Mutating a nanobody against a DUF5655 domain protein

The target, a DUF5655 domain-containing protein from Sphingobacteriaceae: MKDRVIKNDWRTFDMPELCEVAKMNRALSKEEYQLLVCGFKPRDMDDRWFLYVQNDWVFLHRSWTGHCIFKLKLEVSSDNVILTDIHINRDSDQYRSVNLEADKDEVNSILTSLLGLIRSSFC

The starting nanobody (VHH): QVQLQESGGGLVQPGGSLRLSCAASGSMSNSLVAGWYRQAPGKQRELVAAIDAHGMTLYADSVKGRFTISRDNAKNTVYLQMNSLKPEDTAVYYCTAYDVILDASYWGQGTQVTVSS

Modelled complex:
């Protein structure tokens, strides 16, 4: 049995005031949501993301700087789970991208990869 | 570009201690995470410990409480203090670093640690 990852399991810094907010609207399956709320703590130097879920937000921190690069709003209902909004770090000292659509693609890729790793860890 | 040189390996009896050093040529930036991996004969390379520029550490379960990683940015050096050594700690220990911003990895050549009576 594995404990849920929480914010204090890693050193983190909050999303800076310089950030961009946009719509994400990614639906999650029930399984994906259950895996996501377990979170992900870096296992070695090659794992680049720390993920935790708190107060209906998904937080993605670069594991080895601690900076919050993305946070995503969860909306959970009886029928579905949706990541509705994305907040993106725009402090160029912490995150160099400035392209919103590339960032959305990157977040989707990160989530897909992390969900796979979380699934493997539980099995 | 960073070059890494390990030192401090050797032969030690069970229960003994060693301190490994990893000297970096060039600047250890605030985006660098550094650490130690080890590889015993016939086994896969495994994490021992890692430390980032802000002092966040990660240890393998097998070494927690016995090993301590530390970092001296002024000297561009990372240390691994290994206490209460056991025969299963016998391995080649590699210093490694990863630059989070440049997405670049660096490896030392390794230093042998042998724990035997």
């Amino acid at each position: 049995m594995k404990d849920r990852v929480i914010k204090n399991d890693w050193r983190t810094f909050d999303m800076p005031e310089l950030c961009e907010v946009a719509k994400m609207n990614r639906a999650l399956s029930k399984e994906e949501y259950q895996l996501l709320v377990c979170g992900f703590k870096p296992r070695d130097m090659d794992d680049r993301w720390f993920l935790y879920v708190q107060n209906d937000w998904v937080f993605l921190h670069r594991s080895w700087t601690g900076h919050c690069i993305f946070k995503l709003k969860l909306e959970v209902s009886s029928d579905n789970v949706i990541l509705t909004d994305i907040h993106i770090n725009r402090d160029s000292d912490q995150y160099r991208s400035v392209n919103l659509e590339a960032d959305k693609d990157e977040v989707n890729s990160i989530l897909t990869s992390l969900l796979g790793l979380i699934r493997s860890s539980f099995c | 570009q960073v070059q890494l040189q390990e030192s401090g390996g050797g032969l030690v009896q069970p229960g003994g201690s060693l301190r490994l050093s990893c000297a970096a040529s060039g600047s250890m930036s605030n985006s660098l995470v550094a650490g130690w991996y080890r590889q015993a004969p016939g086994k896969q390379r495994e994490l021992v410990a890692a430390i980032d520029a802000h002092g966040m550490t990660l240890y393998a379960d097998s070494v927690k409480g016995r090993f301590t990683i530390s970092r001296d940015n002024a000297k561009n050096t990372v240390y691994l203090q290994m206490n209460s050594l056991k025969p299963e700690d016998t391995a080649v220990y590699y210093c490694t670093a990863y630059d989070v911003i440049l997405d670049a990895s660096y490896w030392g050549q390794g230093t042998q640690v042998t724990v035997s009576s």

The site is mostly loops. Target M45, W64 and W10 offer hydrophobic surface among the charged R11, R43, D44 and R48, with T65 next to W64 and R62 on a strand. The nanobody meets this patch with all three CDRs, plus framework residues Y37 and L47. Numbering is sequential along each chain and follows no antibody scheme.

All structures and effects described here are a model's predictions, unverified by experiment. Each round starts from the baseline, meaning the best design so far, and every mutation is in the binder.

Round 1. G35Y+L58F enlarges two residues: G35 in CDR1, which only grazes target M45, and L58 in CDR2, which lies against target R43, D44 and W64. Following these mutations, the nanobody is predicted to bind far less tightly, so the baseline stays. The model finds no reliable placement for the variant. Crowding by a new ring is plausible, but either mutation could be responsible.

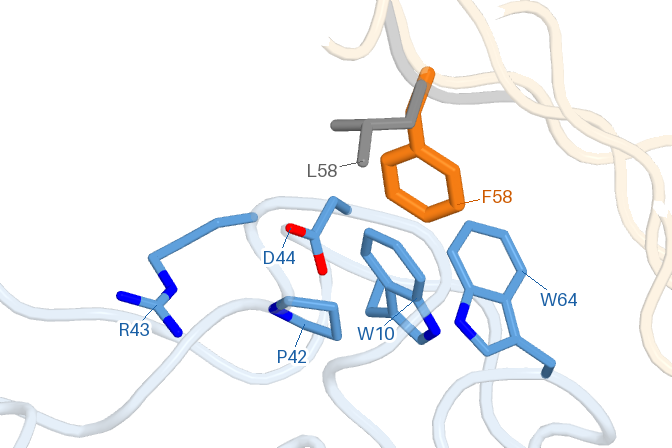
L58F laid onto the earlier pose near target R43, D44 and W64, with the old side chain gray, the new one orange and target residues blue. Dashes in these pictures mark polar contacts in a single prediction; only those that persist from model to model count as bonds in the text.

Round 2. V33F+V100I changes V33 in CDR1, which touches target M45 and W64, and V100 in CDR3, which contacts target R62, W64 and T65 and has a backbone hydrogen bond to R62. The pair may render the binder far less potent, according to the model, and is dropped. There is no trustworthy complex to inspect. Both positions may be short of room, though this round cannot separate them.

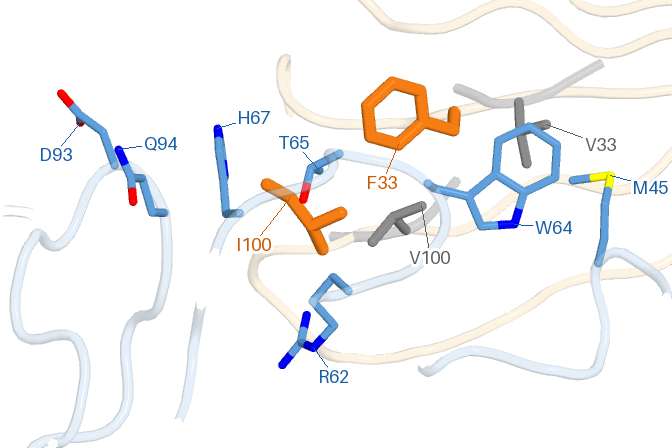
V33F+V100I, shown with target residues including M45, R62, W64 and T65.

Round 3. H54Q replaces a CDR2 histidine that rests on target R11 and F13 and has a backbone hydrogen bond to R11. With H54Q introduced, predicted affinity holds about steady, and the baseline is retained. Q54 only brushes R11. Meanwhile binder M56 picks up target W64, and binder L58 lets go of target R43. The histidine's contacts appear to be either minor or easily compensated.

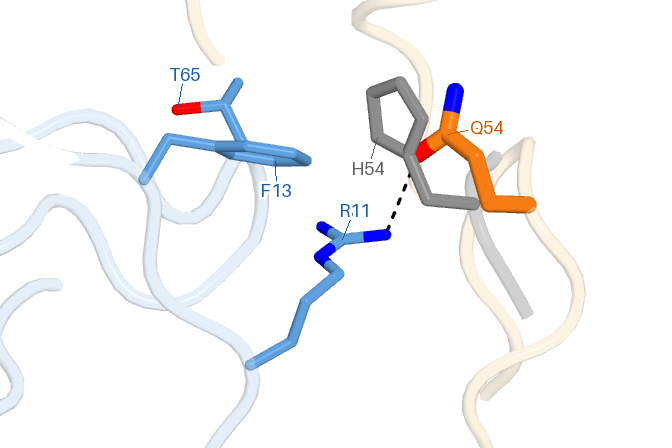
H54Q beside target R11, F13 and T65.

Round 4. L58E puts a carboxylate in place of the leucine lying against target R43, D44 and W64. Once L58E is in the sequence, affinity is expected to be much lower, so leucine stays. No convincing bound arrangement emerges. Although R43 might look like a salt bridge partner, the glutamate would also sit near the acidic D44 and give up hydrophobic contact with W64, which probably costs more.

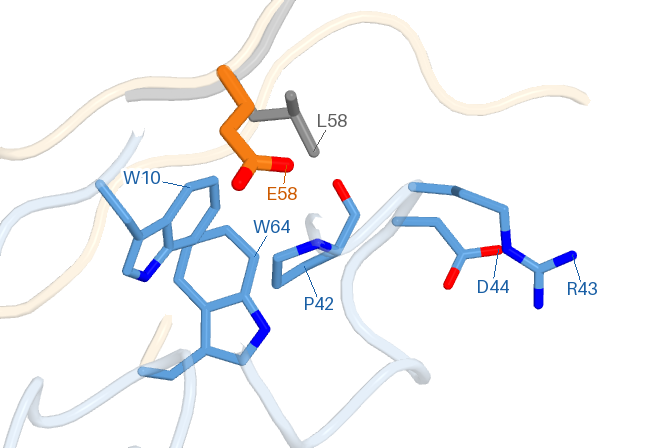
L58E superimposed on the earlier pose, with target W10, P42, R43, D44 and W64.

Round 5. Y98L removes a CDR3 tyrosine that leans on target R48 and hydrogen bonds to it. The mutation makes modelled binding essentially no different and is not adopted. L98 keeps the R48 contact without the hydrogen bond and also reaches target M45, while binder H54 and M56 lose their packing against target F13 and R11, respectively. The added hydrophobic contact may offset these losses.

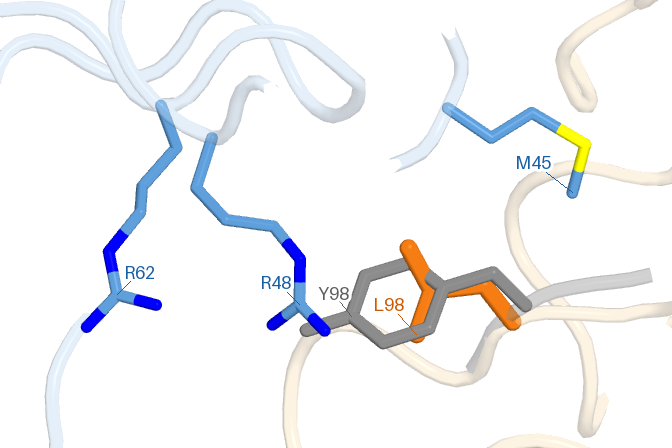
Y98L with target M45, R48 and R62.

Round 6. L102T changes a CDR3 leucine that has no persistent contact with the target. Following L102T, the binder is predicted to hold the target more tightly, and this becomes the baseline. T102 makes no lasting contact either. Elsewhere, binder M56 gains target W64, while binder H54 loses its backbone hydrogen bond to target R11 and its contact with F13. These changes do not explain the gain, which could be an indirect effect on the shape of CDR3.

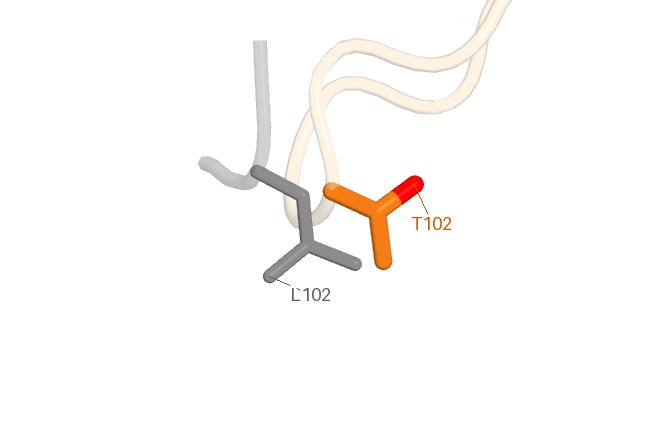
L102T, with no target residue near enough to be drawn.

Round 7. V100D puts a charge at a position that, in the current baseline, sits against target W64 and T65. The prediction is that V100D may render the binder more potent, and it is carried forward. D100 keeps both contacts, adds hydrogen bonds to the backbone of W64 and T65, and meets target R62 with a salt bridge and a backbone hydrogen bond. Nearby, binder Y98 gains target W64 and binder I101 gains target T65 and Q94, although binder D103 loses its salt bridge to target R48. An arginine beside available backbone NH groups is a classic site for a carboxylate, which likely explains the improvement.

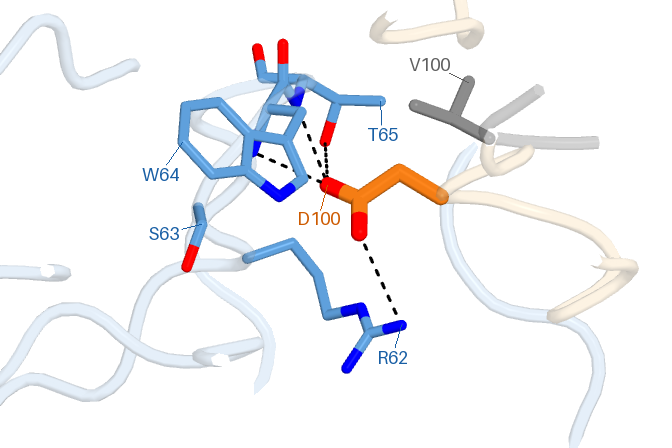
V100D next to target R62, S63, W64 and T65.

Round 8. A34P+D100E alters A34 in CDR1, which is in marginal contact with target M45, and lengthens the aspartate bonded to target R62, W64 and T65. With both introduced, computed affinity falls sharply, and neither is kept. The model cannot settle on a binding mode. Glutamate preserves the charge but may overshoot its partners, while proline may distort the binder's backbone. This pair alone cannot tell us which matters.

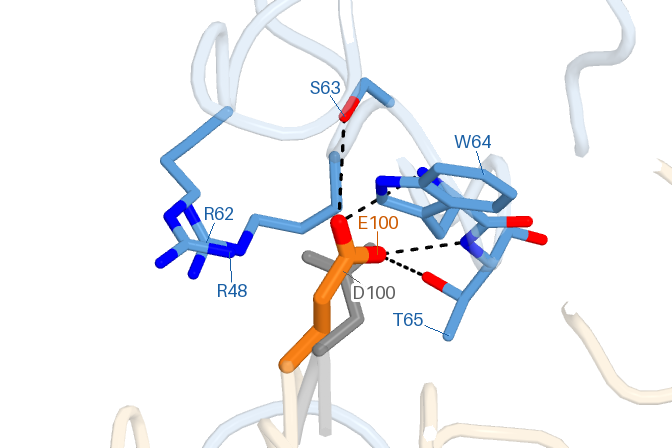
D100E with target R48, R62, S63, W64 and T65.

Round 9. L58V shortens the leucine that now touches target W10, D44 and W64. Once valine is in the sequence, predicted affinity is far lower, and the baseline stands. The variant has no dependable docked structure. Since valine is still hydrophobic, the likely problem is reach, with the side chain too short to fill the space by the two tryptophans.

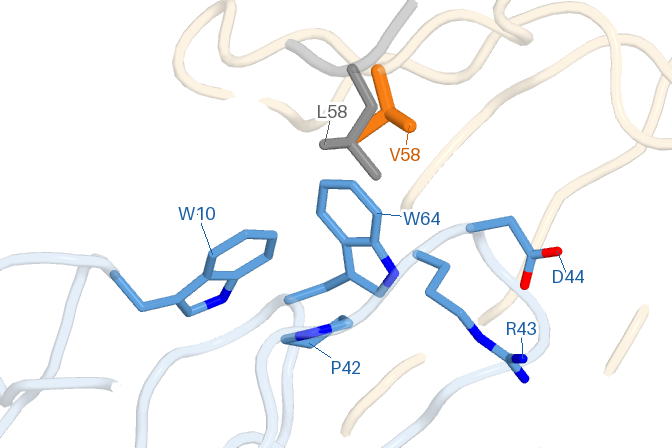
L58V among target W10, P42, R43, D44 and W64.

Round 10. A50F+D100P enlarges the CDR2 alanine that contacts target M45 and replaces the aspartate engaging target R62, W64 and T65. The combination makes predicted binding much weaker and is discarded. No credible complex is available to show why. Phenylalanine could collide with M45, and proline has neither a carboxylate nor a backbone NH, so each is a reasonable suspect.

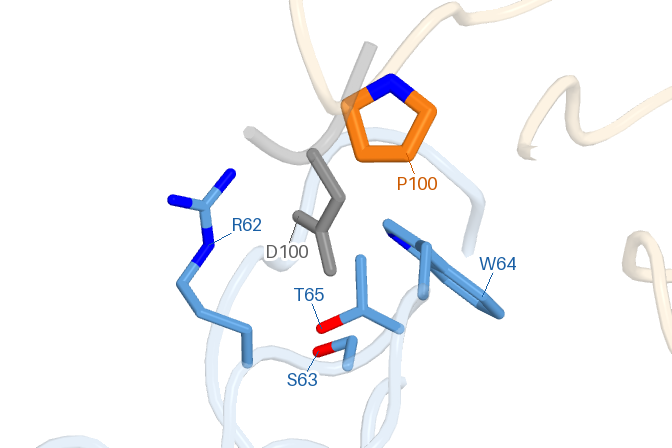
D100P alongside target R62, S63, W64 and T65.

Round 11. M56F swaps a flexible CDR2 methionine, in contact with target W10 and W64, for an aromatic residue. Following M56F, the nanobody is expected to bind less tightly, so the baseline is unchanged. F56 keeps W10 but loses W64. Nearby tryptophans do not guarantee good aromatic stacking, and the rigid ring probably adapts to this surface less well than an unbranched chain.

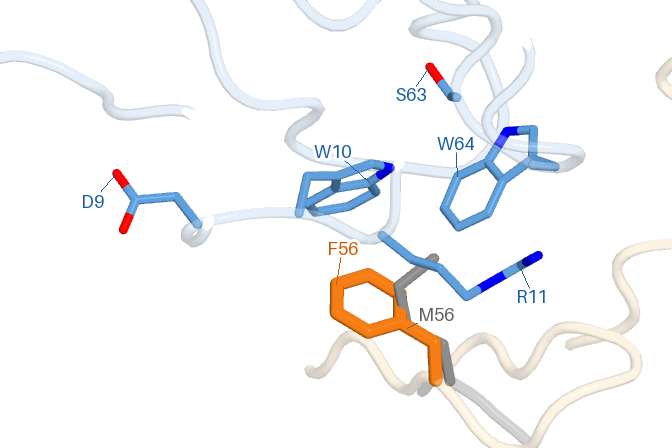
M56F with target D9, W10, R11, S63 and W64.

Round 12. L58I+A97Y changes the leucine against target W10, D44 and W64, along with a CDR3 alanine that skims target M45. In the model, the pair leaves the binder about equally potent, and it is not carried forward. I58 holds W10 and D44 but loses W64, and Y97 still scarcely reaches M45. Unless the two mutations offset each other, this suggests that position 58 accepts another hydrophobic residue of leucine's size, even without the W64 contact.

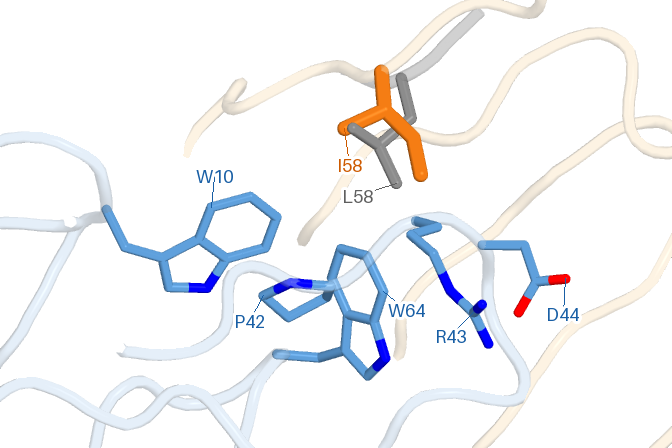
L58I near target W10, P42, R43, D44 and W64.

Round 13. D100I puts a hydrocarbon side chain where aspartate pairs with target R62 and bonds to the backbone of W64 and T65. With D100I introduced, modelled affinity drops steeply, so aspartate stays. I100 touches only T65. Binder Y98 also loses target R62 and W64, and binder I101 loses T65. Binder D52 gains W64 and binder D103 regains its salt bridge to target R48, but these evidently do not compensate. The aspartate seems to hold its CDR3 neighbors in place as well as itself.

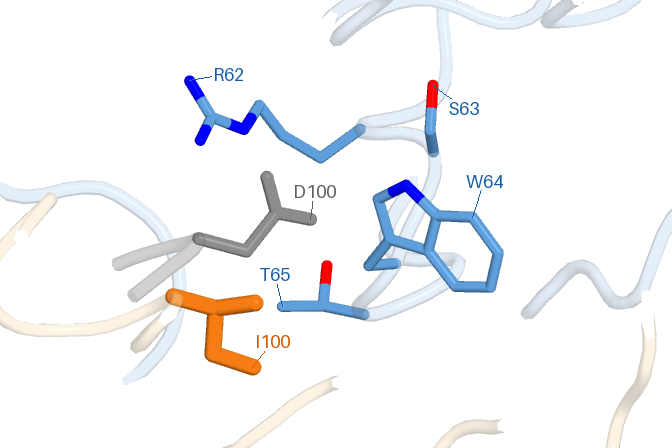
D100I shown with target R62, S63, W64 and T65.

Round 14. V33A+A50V trades bulk between two residues that both touch target M45, with V33 also touching W64. Once both are in the sequence, affinity is predicted to be much lower, and the pair is dropped. The nanobody shifts on the target. A33 just grazes target T65, V50 lies against W64 and T65, and neither holds M45. Binder D52 loses a salt bridge to target R11, and binder L58 leaves target D44 and W64. The fit around M45 apparently depends on where the bulk sits, since the total is unchanged.

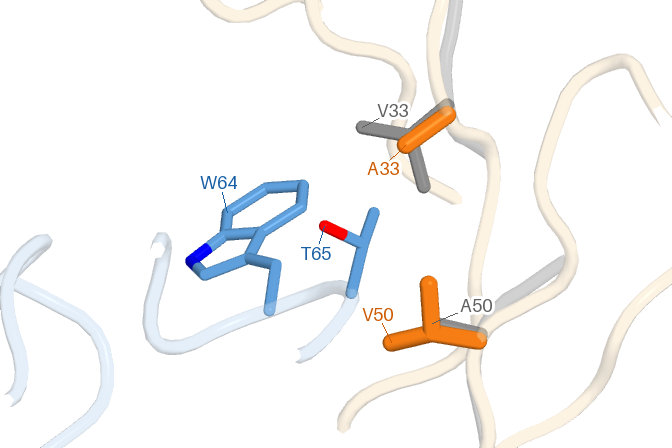
V33A+A50V by target W64 and T65, with the old binder laid onto the new pose.

Round 15. A34P, this time alone, replaces the alanine at the edge of target M45. It makes computed binding far weaker, so alanine remains. P34 has no stable target contact. Binder Y37 loses its hydrogen bond to the M45 backbone, binder T96 loses M45, and binder I101 loses target T65. Proline probably disturbs the backbone that positions these residues. It could account for round 8 by itself, which leaves the effect of D100E unknown.

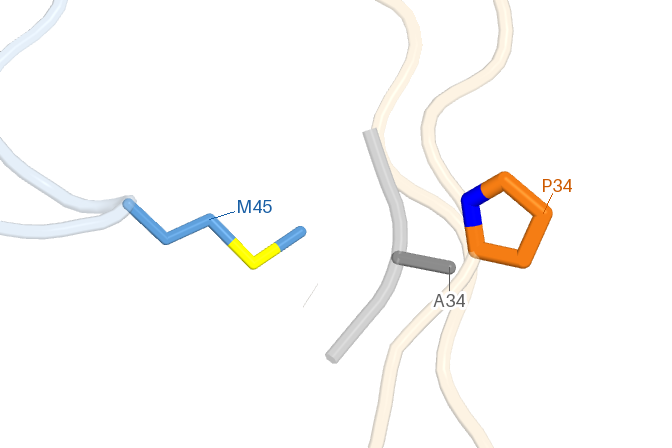
A34P and target M45.

Round 16. V33S puts a small polar residue in place of the valine touching target M45 and W64. Following V33S, the binder is predicted to bind less tightly, and valine is kept. S33 retains only W64. Binder A50 and D52 gain W64 and binder H54 regains its backbone hydrogen bond to target R11. However, the D52 salt bridge to R11 goes, as do the contacts of binder L58 with target D44 and binder I101 with target T65. Serine likely offers too little nonpolar surface for M45.

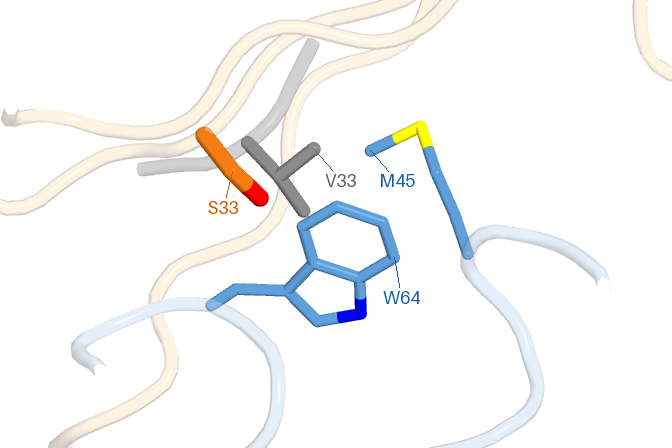
V33S with target M45 and W64.

Round 17. D100N keeps the shape but removes the charge of the aspartate bound to target R62, W64 and T65. By the model's estimate, D100N may render the binder far less potent, and it is not kept. The variant cannot be placed with any certainty. Asparagine forms no salt bridge and replaces an acceptor oxygen with a donor group, so the carboxylate itself appears to be what this site favors.

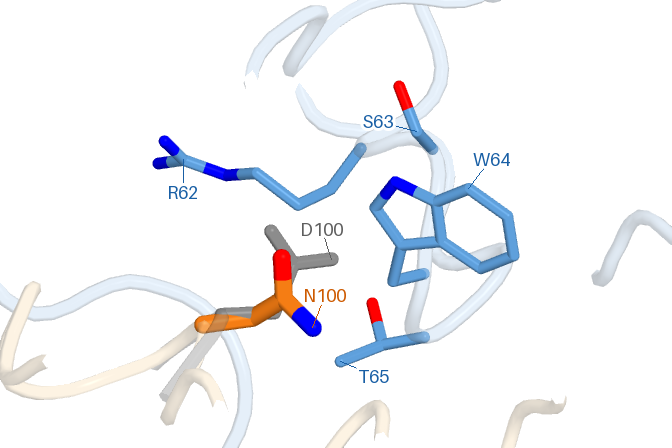
D100N beside target R62, S63, W64 and T65.

Round 18. H54Y+M56Q changes two CDR2 residues: H54, which now touches and hydrogen bonds to target R11, and M56, which contacts target W10 and W64. With the pair introduced, predicted affinity rises, and both join the baseline. Y54 rests against R11 without the hydrogen bond. Q56 keeps W10, gives up W64 and hydrogen bonds to the R11 backbone. That bond may help, as may a tyrosine ring against arginine, but neither mutation is tested alone.

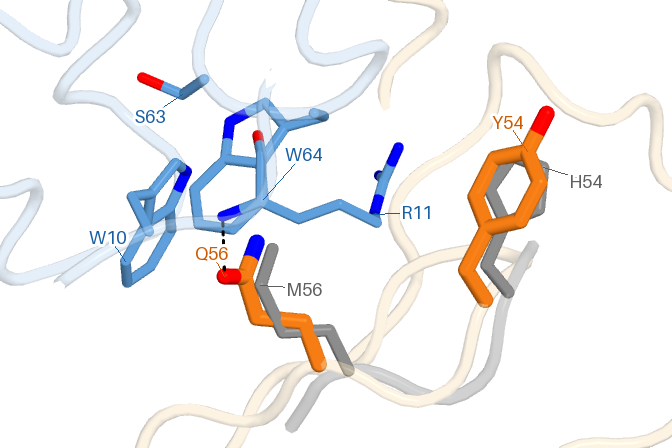
H54Y+M56Q with target W10, R11, S63 and W64.

The best design overall is the one from round 18, carrying H54Y+M56Q+V100D+L102T. It is predicted to bind far better than the starting nanobody, although confidence in its modelled interface is only moderate.

Final sequence: QVQLQESGGGLVQPGGSLRLSCAASGSMSNSLVAGWYRQAPGKQRELVAAIDAYGQTLYADSVKGRFTISRDNAKNTVYLQMNSLKPEDTAVYYCTAYDDITDASYWGQGTQVTVSS

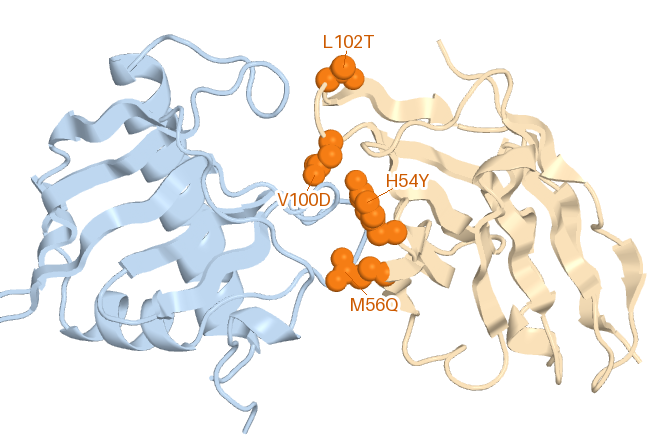
The whole final complex, with the target pale blue, the binder pale orange and the side chains that differ from the start as orange spheres.

So what does this target want? Most clearly, the predictions favor aspartate at binder position 100, where it pairs with target R62 and accepts hydrogen bonds from the backbone of W64 and T65. Valine does less well, and isoleucine and asparagine far less well. Binder Y98, I101 and D103 add contacts around it, though leucine is tolerated at 98 in an earlier baseline. Threonine is preferred to leucine at 102, for reasons the contacts do not reveal.

They also favor a close fit around target M45, supplied by binder V33, Y37, A50 and T96, with Y37 bonding to its backbone. Proline at 34, serine at 33 and swapping the residues at 33 and 50 are all disfavored. Aromatics at 33, 35 or 50 deserve caution, but each is seen only alongside another mutation.

In CDR2, the model prefers a leucine-sized hydrophobic side chain at 58, against target W10, D44 and W64, and strongly disfavors valine or glutamate there. Around target W10 and R11, its best arrangement has the salt bridge from binder D52 together with tyrosine at 54 and glutamine at 56, taken as a pair, while phenylalanine at 56 is one to avoid.